# Fitting a nanobody to a cyanovirin-N domain

The surface this nanobody covers combines a helix, parts of nearby strands and several loops, with two tryptophans and a proline lying among polar and charged side chains. It belongs to our target, a cyanovirin-N domain-containing protein from Cladosporiaceae. Every structure and binding outcome here is predicted by computation rather than measured.

The target sequence, possibly one domain of the protein: MKPSTILPILILLFPQALAATDYQNAMTCGQRFPRINGAIEKFCYKKNTSGVVTNDLVIPSAYASIGSMFYGLRGNKLVVQITGQCSPAQWVPAQWCLSQFHEMCAQASHPLGWTWRNYGNYGCQRFEIKGG

The starting nanobody: QVQLQESGGGLVQPGGSLRLSCAASGRSFSNYIDGWFRQAPGKGREFVASISSSGSSTDYTDSVKGRFTISRDNAKNTMYLQMNNLKPEDTATYYCARNELYRSGGRPSNENHWGQGTQVTVSS

Modelled complex:
Amino acid sequence: MKPSTILPILILLFPQALAATDYQNAMTCGQRFPRINGAIEKFCYKKNTSGVVTNDLVIPSAYASIGSMFYGLRGNKLVVQITGQCSPAQWVPAQWCLSQFHEMCAQASHPLGWTWRNYGNYGCQRFEIKGG
Amino acid sequence: QVQLQESGGGLVQPGGSLRLSCAASGRSFSNYIDGWFRQAPGKGREFVASISSSGSSTDYTDSVKGRFTISRDNAKNTMYLQMNNLKPEDTATYYCARNELYRSGGRPSNENHWGQGTQVTVSS
Repeated sequence: MKPSTILPILILLFPQALAATDYQNAMTCGQRFPRINGAIEKFCYKKNTSGVVTNDLVIPSAYASIGSMFYGLRGNKLVVQITGQCSPAQWVPAQWCLSQFHEMCAQASHPLGWTWRNYGNYGCQRFEIKGG
Repeated sequence: QVQLQESGGGLVQPGGSLRLSCAASGRSFSNYIDGWFRQAPGKGREFVASISSSGSSTDYTDSVKGRFTISRDNAKNTMYLQMNNLKPEDTATYYCARNELYRSGGRPSNENHWGQGTQVTVSS
């Protein structure tokens, strides 16, 4: 008879360390990559043709996939965008757009700030900061 | 998982009023934003209005400002859309939405939840 081995129930203690606040991430992003930080805010505070901030960013959309373009100190193109094929379309409130991009930017390991992460239901929202 | 259920749609004449409700049930995180979207046949979902979880911050699309009012009753975990002076262009299926931000294993996550929709038809 093989001895019965009862696998212990592994109680995973998730780290209780909270990520930095959005304010702290925005500050870190601004210190590390000031031009990327500006592009994030321009992108997430989507404006209509009258210049009024709206809260209607959805994925997919032309606005999101075109993104916000910015030029770095060397004249290099940078793009902040959200791509992906969400079905049905997924709303990204401006508050979450900002907080998610700020954290990505603050934590980016690439020296130019390039980074990406999937968000949303089933990960269909591809948040991206990249060179153009 | 949170579940969202709309009610209060119907057929109304131009200039009329309707009040939509969105009742939330099930497990929900405390950090979220709620909203109303609408979708006319052959079109994508259009943002109508949003409200913070506390009710202190609201936004509206331009075409409904002054006619629609979003509100919430947190004791009932329900949000509302009061629609006044309805026009034929307001005809659509209205969806409520909740987008939650939470952390699991130290990672942020956003989750978008939709209701099933309620039909609003404005016709003479």

Numbering runs sequentially along each chain, without an antibody numbering scheme. At the start, the binder's recognition loops (CDR1 to CDR3) and framework gather around target W91, P93 and W96, while CDR3 also reaches target Q100 and E103. Each variant makes substitutions in the baseline, the best binder so far, and is compared with it.

## 1. Position 99

Problem: What happens with N to Y at position 99, in CDR3?

Solution: Predicted affinity falls sharply, and the starting design remains the baseline. Binder N99 rests against target P93 and W96 and hydrogen-bonds to W96 and the W91 backbone. With tyrosine, the binder cannot be placed reliably. The ring is probably too large for this space.

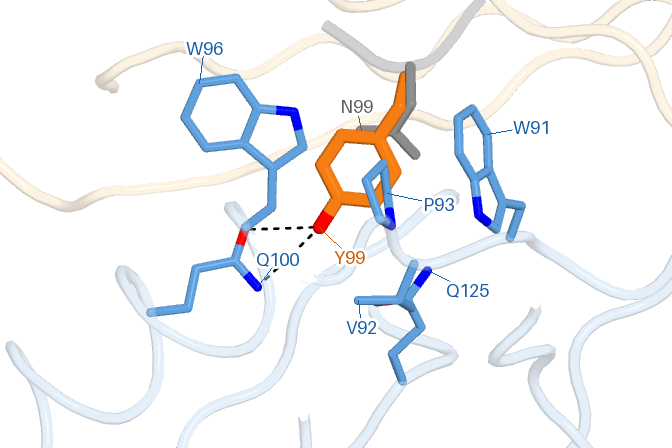
N to Y at position 99 near target W91, P93 and W96, with the old side chain gray, the new one orange and target residues blue. Each close-up shows one of several predicted models, with close polar atoms joined by dashes; the discussion ignores those that don't recur across predictions.

## 2. Position 105

Problem: What do we expect from G to F at position 105, also in CDR3?

Solution: Predicted affinity stays about level, so the baseline stands. Neither residue holds a lasting contact with the target, which suggests that the added ring finds no partner.

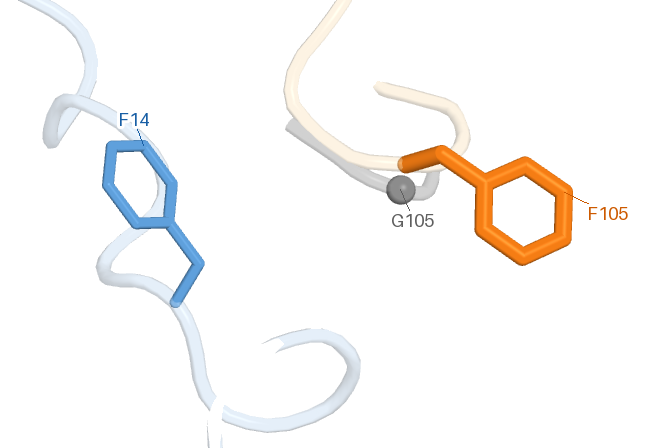
G to F at position 105, shown with target F14.

## 3. Positions 33 and 103

Problem: Take I to T at position 33 in CDR1 and R to F at position 103 in CDR3. Which way does the prediction move?

Solution: Predicted affinity rises, and both substitutions enter the baseline. Binder I33 touches target W91, P93, Q95 and W96, whereas threonine keeps only W91 and P93. Phenylalanine gives up the salt bridge from binder R103 to target E103 without a stable replacement. Binder P108 gains contact with target Q100, but the contacts do not readily explain the improvement, and neither substitution can claim it alone.

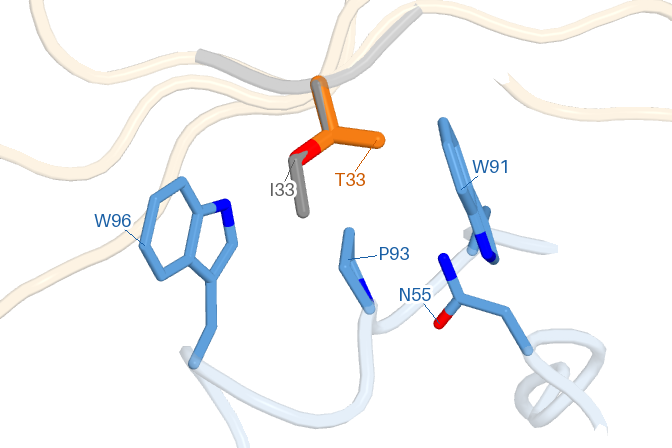
I to T at position 33 near target W91, P93 and W96, with the old binder overlaid on the new pose.

## 4. Positions 28, 32 and 102

Problem: How does the binder fare with S to G at position 28 and Y to A at position 32 in CDR1, plus Y to W at position 102 in CDR3?

Solution: There is a large fall in predicted affinity, and we keep the baseline. Binder position 32 only grazes target W96, before and after, and the other two hold no stable contact. The interface offers no explanation, though altered loop shape is a possibility.

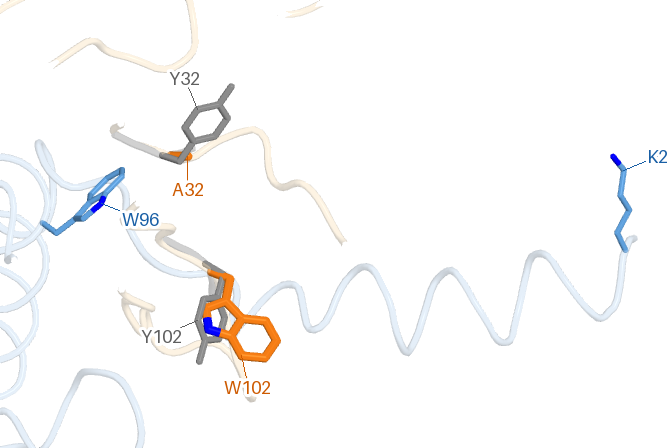
Y to A at position 32 and Y to W at position 102, with target K2 and W96.

## 5. Positions 30, 102 and 110

Problem: What follows from S to D at position 30 in CDR1, with Y to F at position 102 and N to Q at position 110 in CDR3?

Solution: Predicted affinity falls steeply, leaving the baseline unchanged. Binder N110 hydrogen-bonds to target Q125 and, through both side chain and backbone, to target Q100. Glutamine keeps the Q125 bond and still touches Q100, but no longer bonds to it. Its extra methylene may misplace the amide, although the other substitutions, which lack steady contacts, could also contribute.

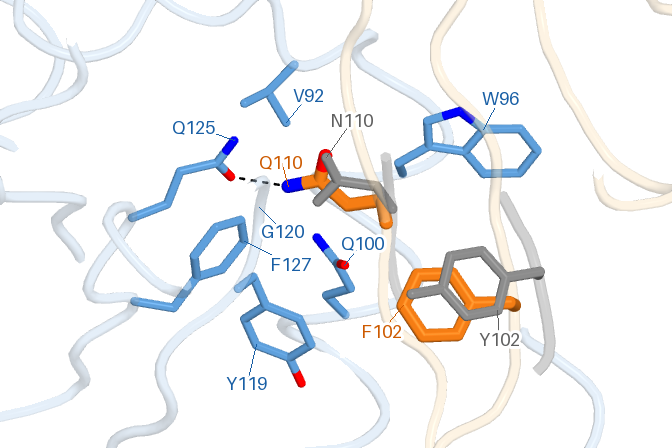
N to Q at position 110 and Y to F at position 102, with target W96, Q100 and Q125.

## 6. Positions 27, 99 and 113

Problem: Consider R to E at position 27 in CDR1, with N to L at position 99 and H to W at position 113 in CDR3. What results?

Solution: Predicted affinity falls far below the baseline, which stays. Binder L99 still lies against target P93 and W96 but loses the asparagine's hydrogen bonds. Binder N110 also loses packing and a hydrogen bond with target Q100, while binder F47 gains target W91. The new W113 merely brushes target N121, and position 27 stays out of contact. The lost bonds may matter, but no single cause is isolated.

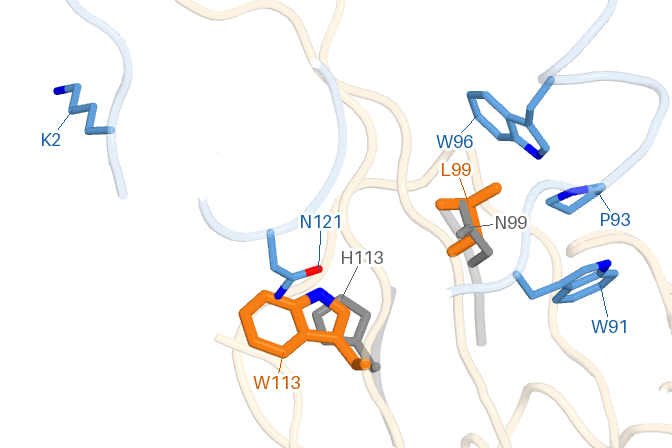
N to L at position 99 and H to W at position 113, with target W91, P93, W96 and N121.

## 7. Position 99

Problem: What about N to V at position 99 alone?

Solution: Predicted affinity rises sharply, and valine joins the baseline. It sits against target W91, P93 and W96 and keeps the backbone hydrogen bond to W96. The asparagine's side-chain bonds disappear, as does the bond from binder W114 to the target A89 backbone. A compact, branched, nonpolar side chain apparently fits these rings well enough to outweigh those losses.

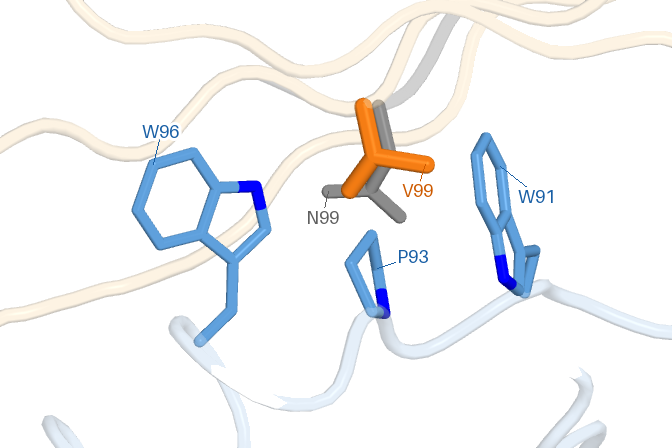
N to V at position 99, beside target W91, P93 and W96.

## 8. Positions 50 and 97

Problem: Where do S to H at position 50 in CDR2 and A to T at position 97 in CDR3 take us?

Solution: Predicted affinity falls heavily, and neither is kept. Both positions still touch target W91, and histidine retains serine's hydrogen bond to target N55 while also pressing against it. Binder F47 and D59 lose their packing with N55, although binder W114 regains its bond to target A89. The larger side chains may crowd a closely fitted region.

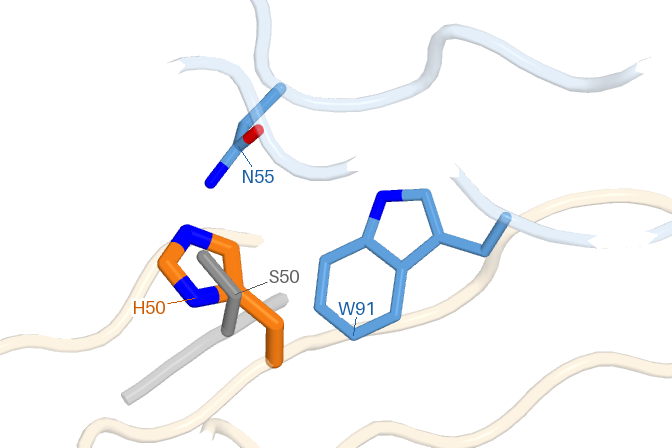
S to H at position 50, beside target N55 and W91.

## 9. Positions 30, 35 and 99

Problem: What comes of S to T at position 30 and G to S at position 35 in CDR1, together with V to Y at position 99?

Solution: The fall in predicted affinity is large, so the baseline holds. Binder V99 had been against the target's rings, G35 at the edge of target W91, and S30 out of contact. The variant has no dependable binding arrangement. This echoes variant 1 and casts suspicion on tyrosine, without clearing its companions.

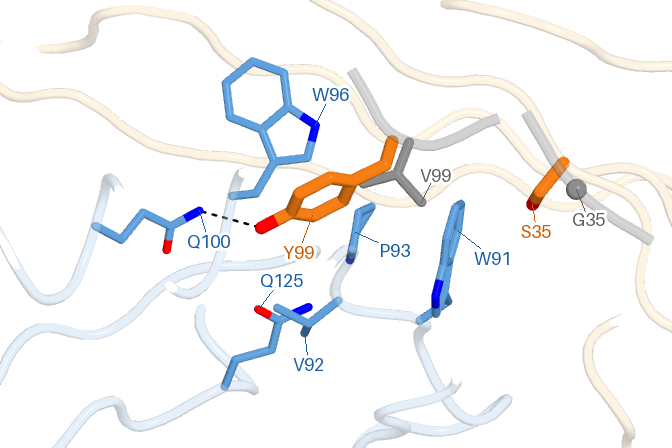
V to Y at position 99 and G to S at position 35, with target W91, P93 and W96.

## 10. Positions 30, 101 and 103

Problem: Suppose S to T at position 30 comes with L to V at position 101 and F to I at position 103 in CDR3. What changes?

Solution: Predicted affinity falls, and the variant is set aside. Binder V101 still meets target W96, but binder V99 loses its backbone bond to that residue. Position 103 trades faint contacts with target Q16 and L18 for one with A19, and position 30 remains unengaged. A small shift of CDR3 might account for the loss.

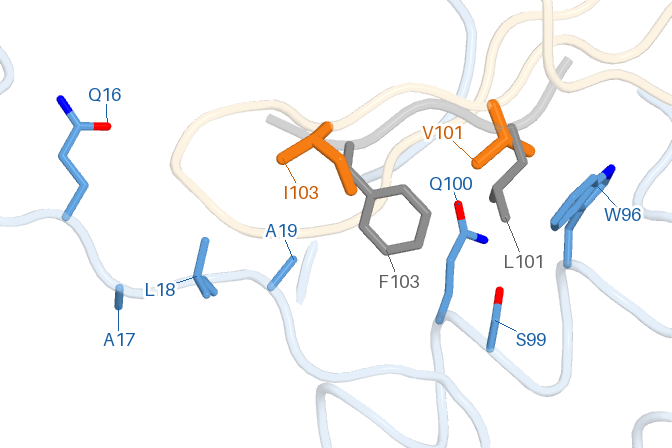
L to V at position 101 and F to I at position 103, with target Q16, L18, A19 and W96.

## 11. Position 103

Problem: What does F to R at position 103, restoring the starting residue, do by itself?

Solution: Predicted affinity falls, so phenylalanine stays. Binder F103 only skims target Q16 and L18, and arginine finds no steady partner here. Elsewhere, binder R107 loses its packing and salt bridge with target E103, and binder F37 loses target V58. The cost therefore seems indirect.

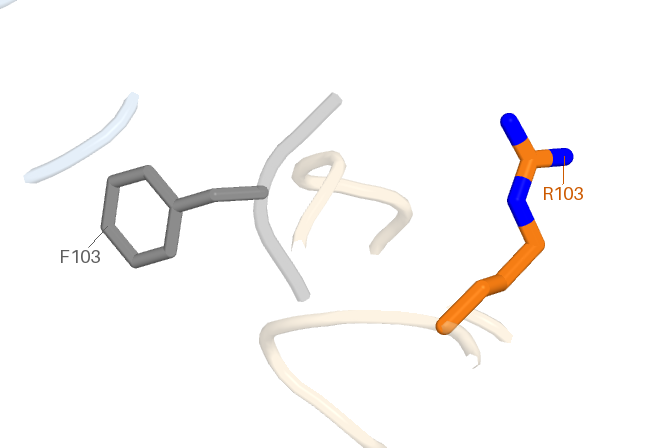
F to R at position 103, with the old binder overlaid on the new pose and no target residue near enough to draw.

## 12. Position 107

Problem: How does the design respond to R to N at position 107, in CDR3?

Solution: Its predicted affinity falls, and arginine is retained. Binder R107 lies against target E103 and R117, forming a salt bridge with the first despite the like charge of the second. Asparagine hydrogen-bonds to R117 but leaves E103. Binder P108 loses target Q100, while binder S109 and N110 gain contacts with target G120 and W96, respectively. Pairing with E103 appears to be worth more than relieving the repulsion.

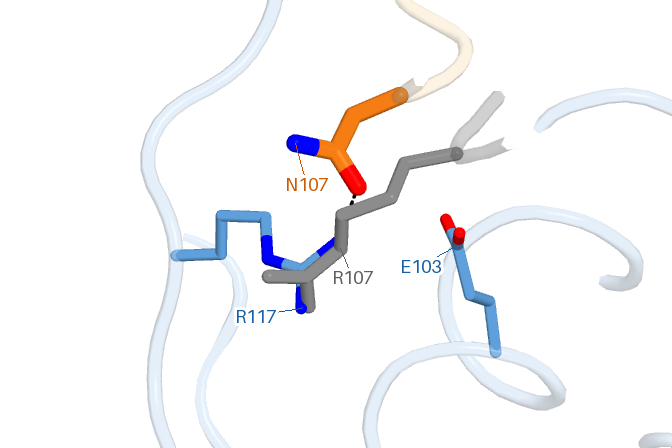
R to N at position 107, with target E103 and R117.

## 13. Positions 29, 103 and 108

Problem: What should we expect from F to G at position 29 in CDR1, with F to R at position 103 and P to R at position 108 in CDR3?

Solution: Predicted affinity falls, and the baseline carries on. Both new arginines form salt bridges with target E103, while binder R107 loses its own. Compared with proline, binder R108 adds hydrogen bonds to target A20 and E103 but gives up Q100. Clustered positive charge may be costly, or removing F29, which has no steady target contact, may loosen CDR1.

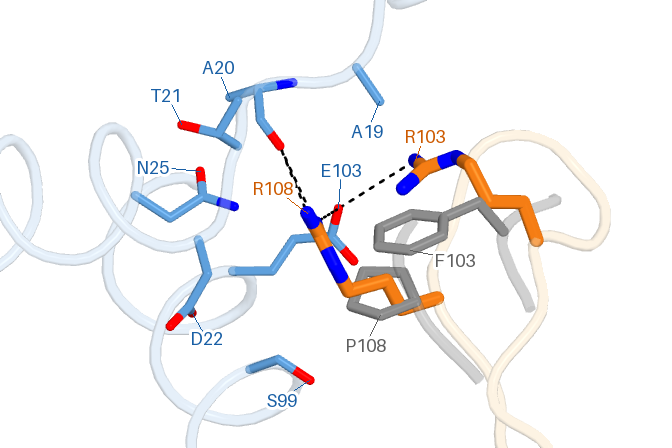
P to R at position 108 and F to R at position 103, with target A19, A20, S99 and E103.

## 14. Positions 99, 101 and 103

Problem: Within CDR3, what is the effect of V to D at position 99, L to I at position 101 and F to L at position 103?

Solution: We see predicted affinity fall, and none is adopted. Binder D99 keeps only target P93, I101 still touches target W96, and L103 has no lasting partner. Binder P108 and N110 gain contact with W96, but binder F37, D59 and D62 lose contacts with target V58, N55 and N48, respectively. Placing a charge among nonpolar rings is a plausible cost.

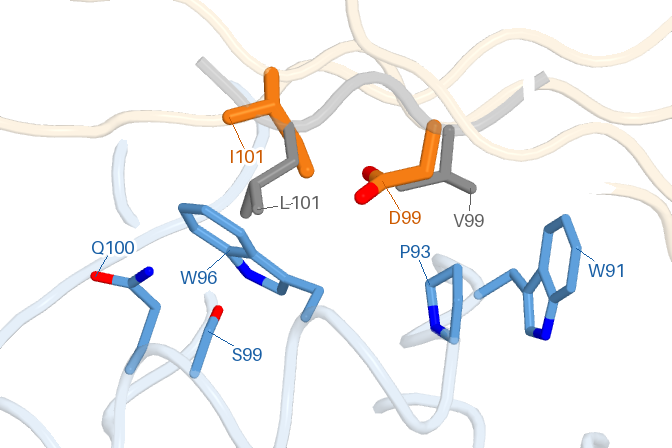
V to D at position 99 and L to I at position 101, with target W91, P93 and W96.

## 15. Positions 31, 103 and 108

Problem: What happens with N to D at position 31 in CDR1, plus F to R at position 103 and P to L at position 108 in CDR3?

Solution: Predicted affinity rises, and this variant becomes the baseline. Binder D31 settles against target W96, which asparagine only grazes. Binder R103 touches target A19 and takes over the E103 salt bridge from binder R107. Leucine keeps proline's contacts with target S99, Q100 and E103 and adds a backbone hydrogen bond to E103, plausibly through the amide hydrogen that proline lacks. Since R103 alone lowers predicted affinity in variant 11, its effect seems to depend on its company.

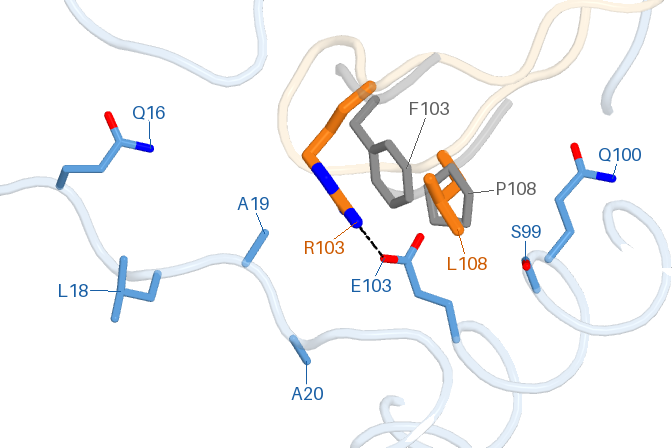
P to L at position 108 and F to R at position 103, with target A19, S99, Q100 and E103.

## What this target wants

Variant 15 is the best design overall, with predicted affinity far above the start. It carries N to D at position 31, I to T at position 33, N to V at position 99 and P to L at position 108.

Its sequence: QVQLQESGGGLVQPGGSLRLSCAASGRSFSDYTDGWFRQAPGKGREFVASISSSGSSTDYTDSVKGRFTISRDNAKNTMYLQMNNLKPEDTATYYCARVELYRSGGRLSNENHWGQGTQVTVSS

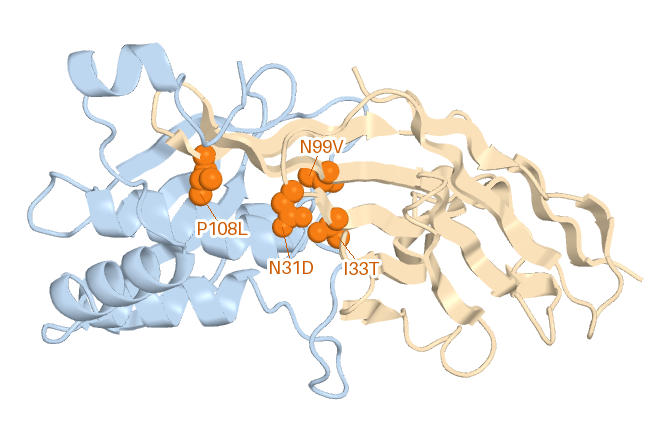
The final complex, with the target pale blue, the binder pale orange and side chains that differ from the start as orange spheres.

The predictions favor close packing around target W91, P93 and W96. The clearest evidence supports compact, nonpolar valine at binder position 99, surrounded by D31, T33, F37, L101 and the small S50 and A97. Polar partners complete the edges: binder S50 and D59 bond to target N55, D62 to target N48, N110 to target Q100 and Q125, and N112 to target W91 and N121. Near target E103, the favored designs supply an arginine, from position 107 or 103, and the best adds leucine at 108 against the helix.

The predictions argue against tyrosine at binder position 99 and asparagine at 107. More tentatively, because these substitutions come in groups, they disfavor leucine or aspartate at 99, extra bulk at 50 and 97, a longer amide at 110, and stripping the aromatic side chains from CDR1.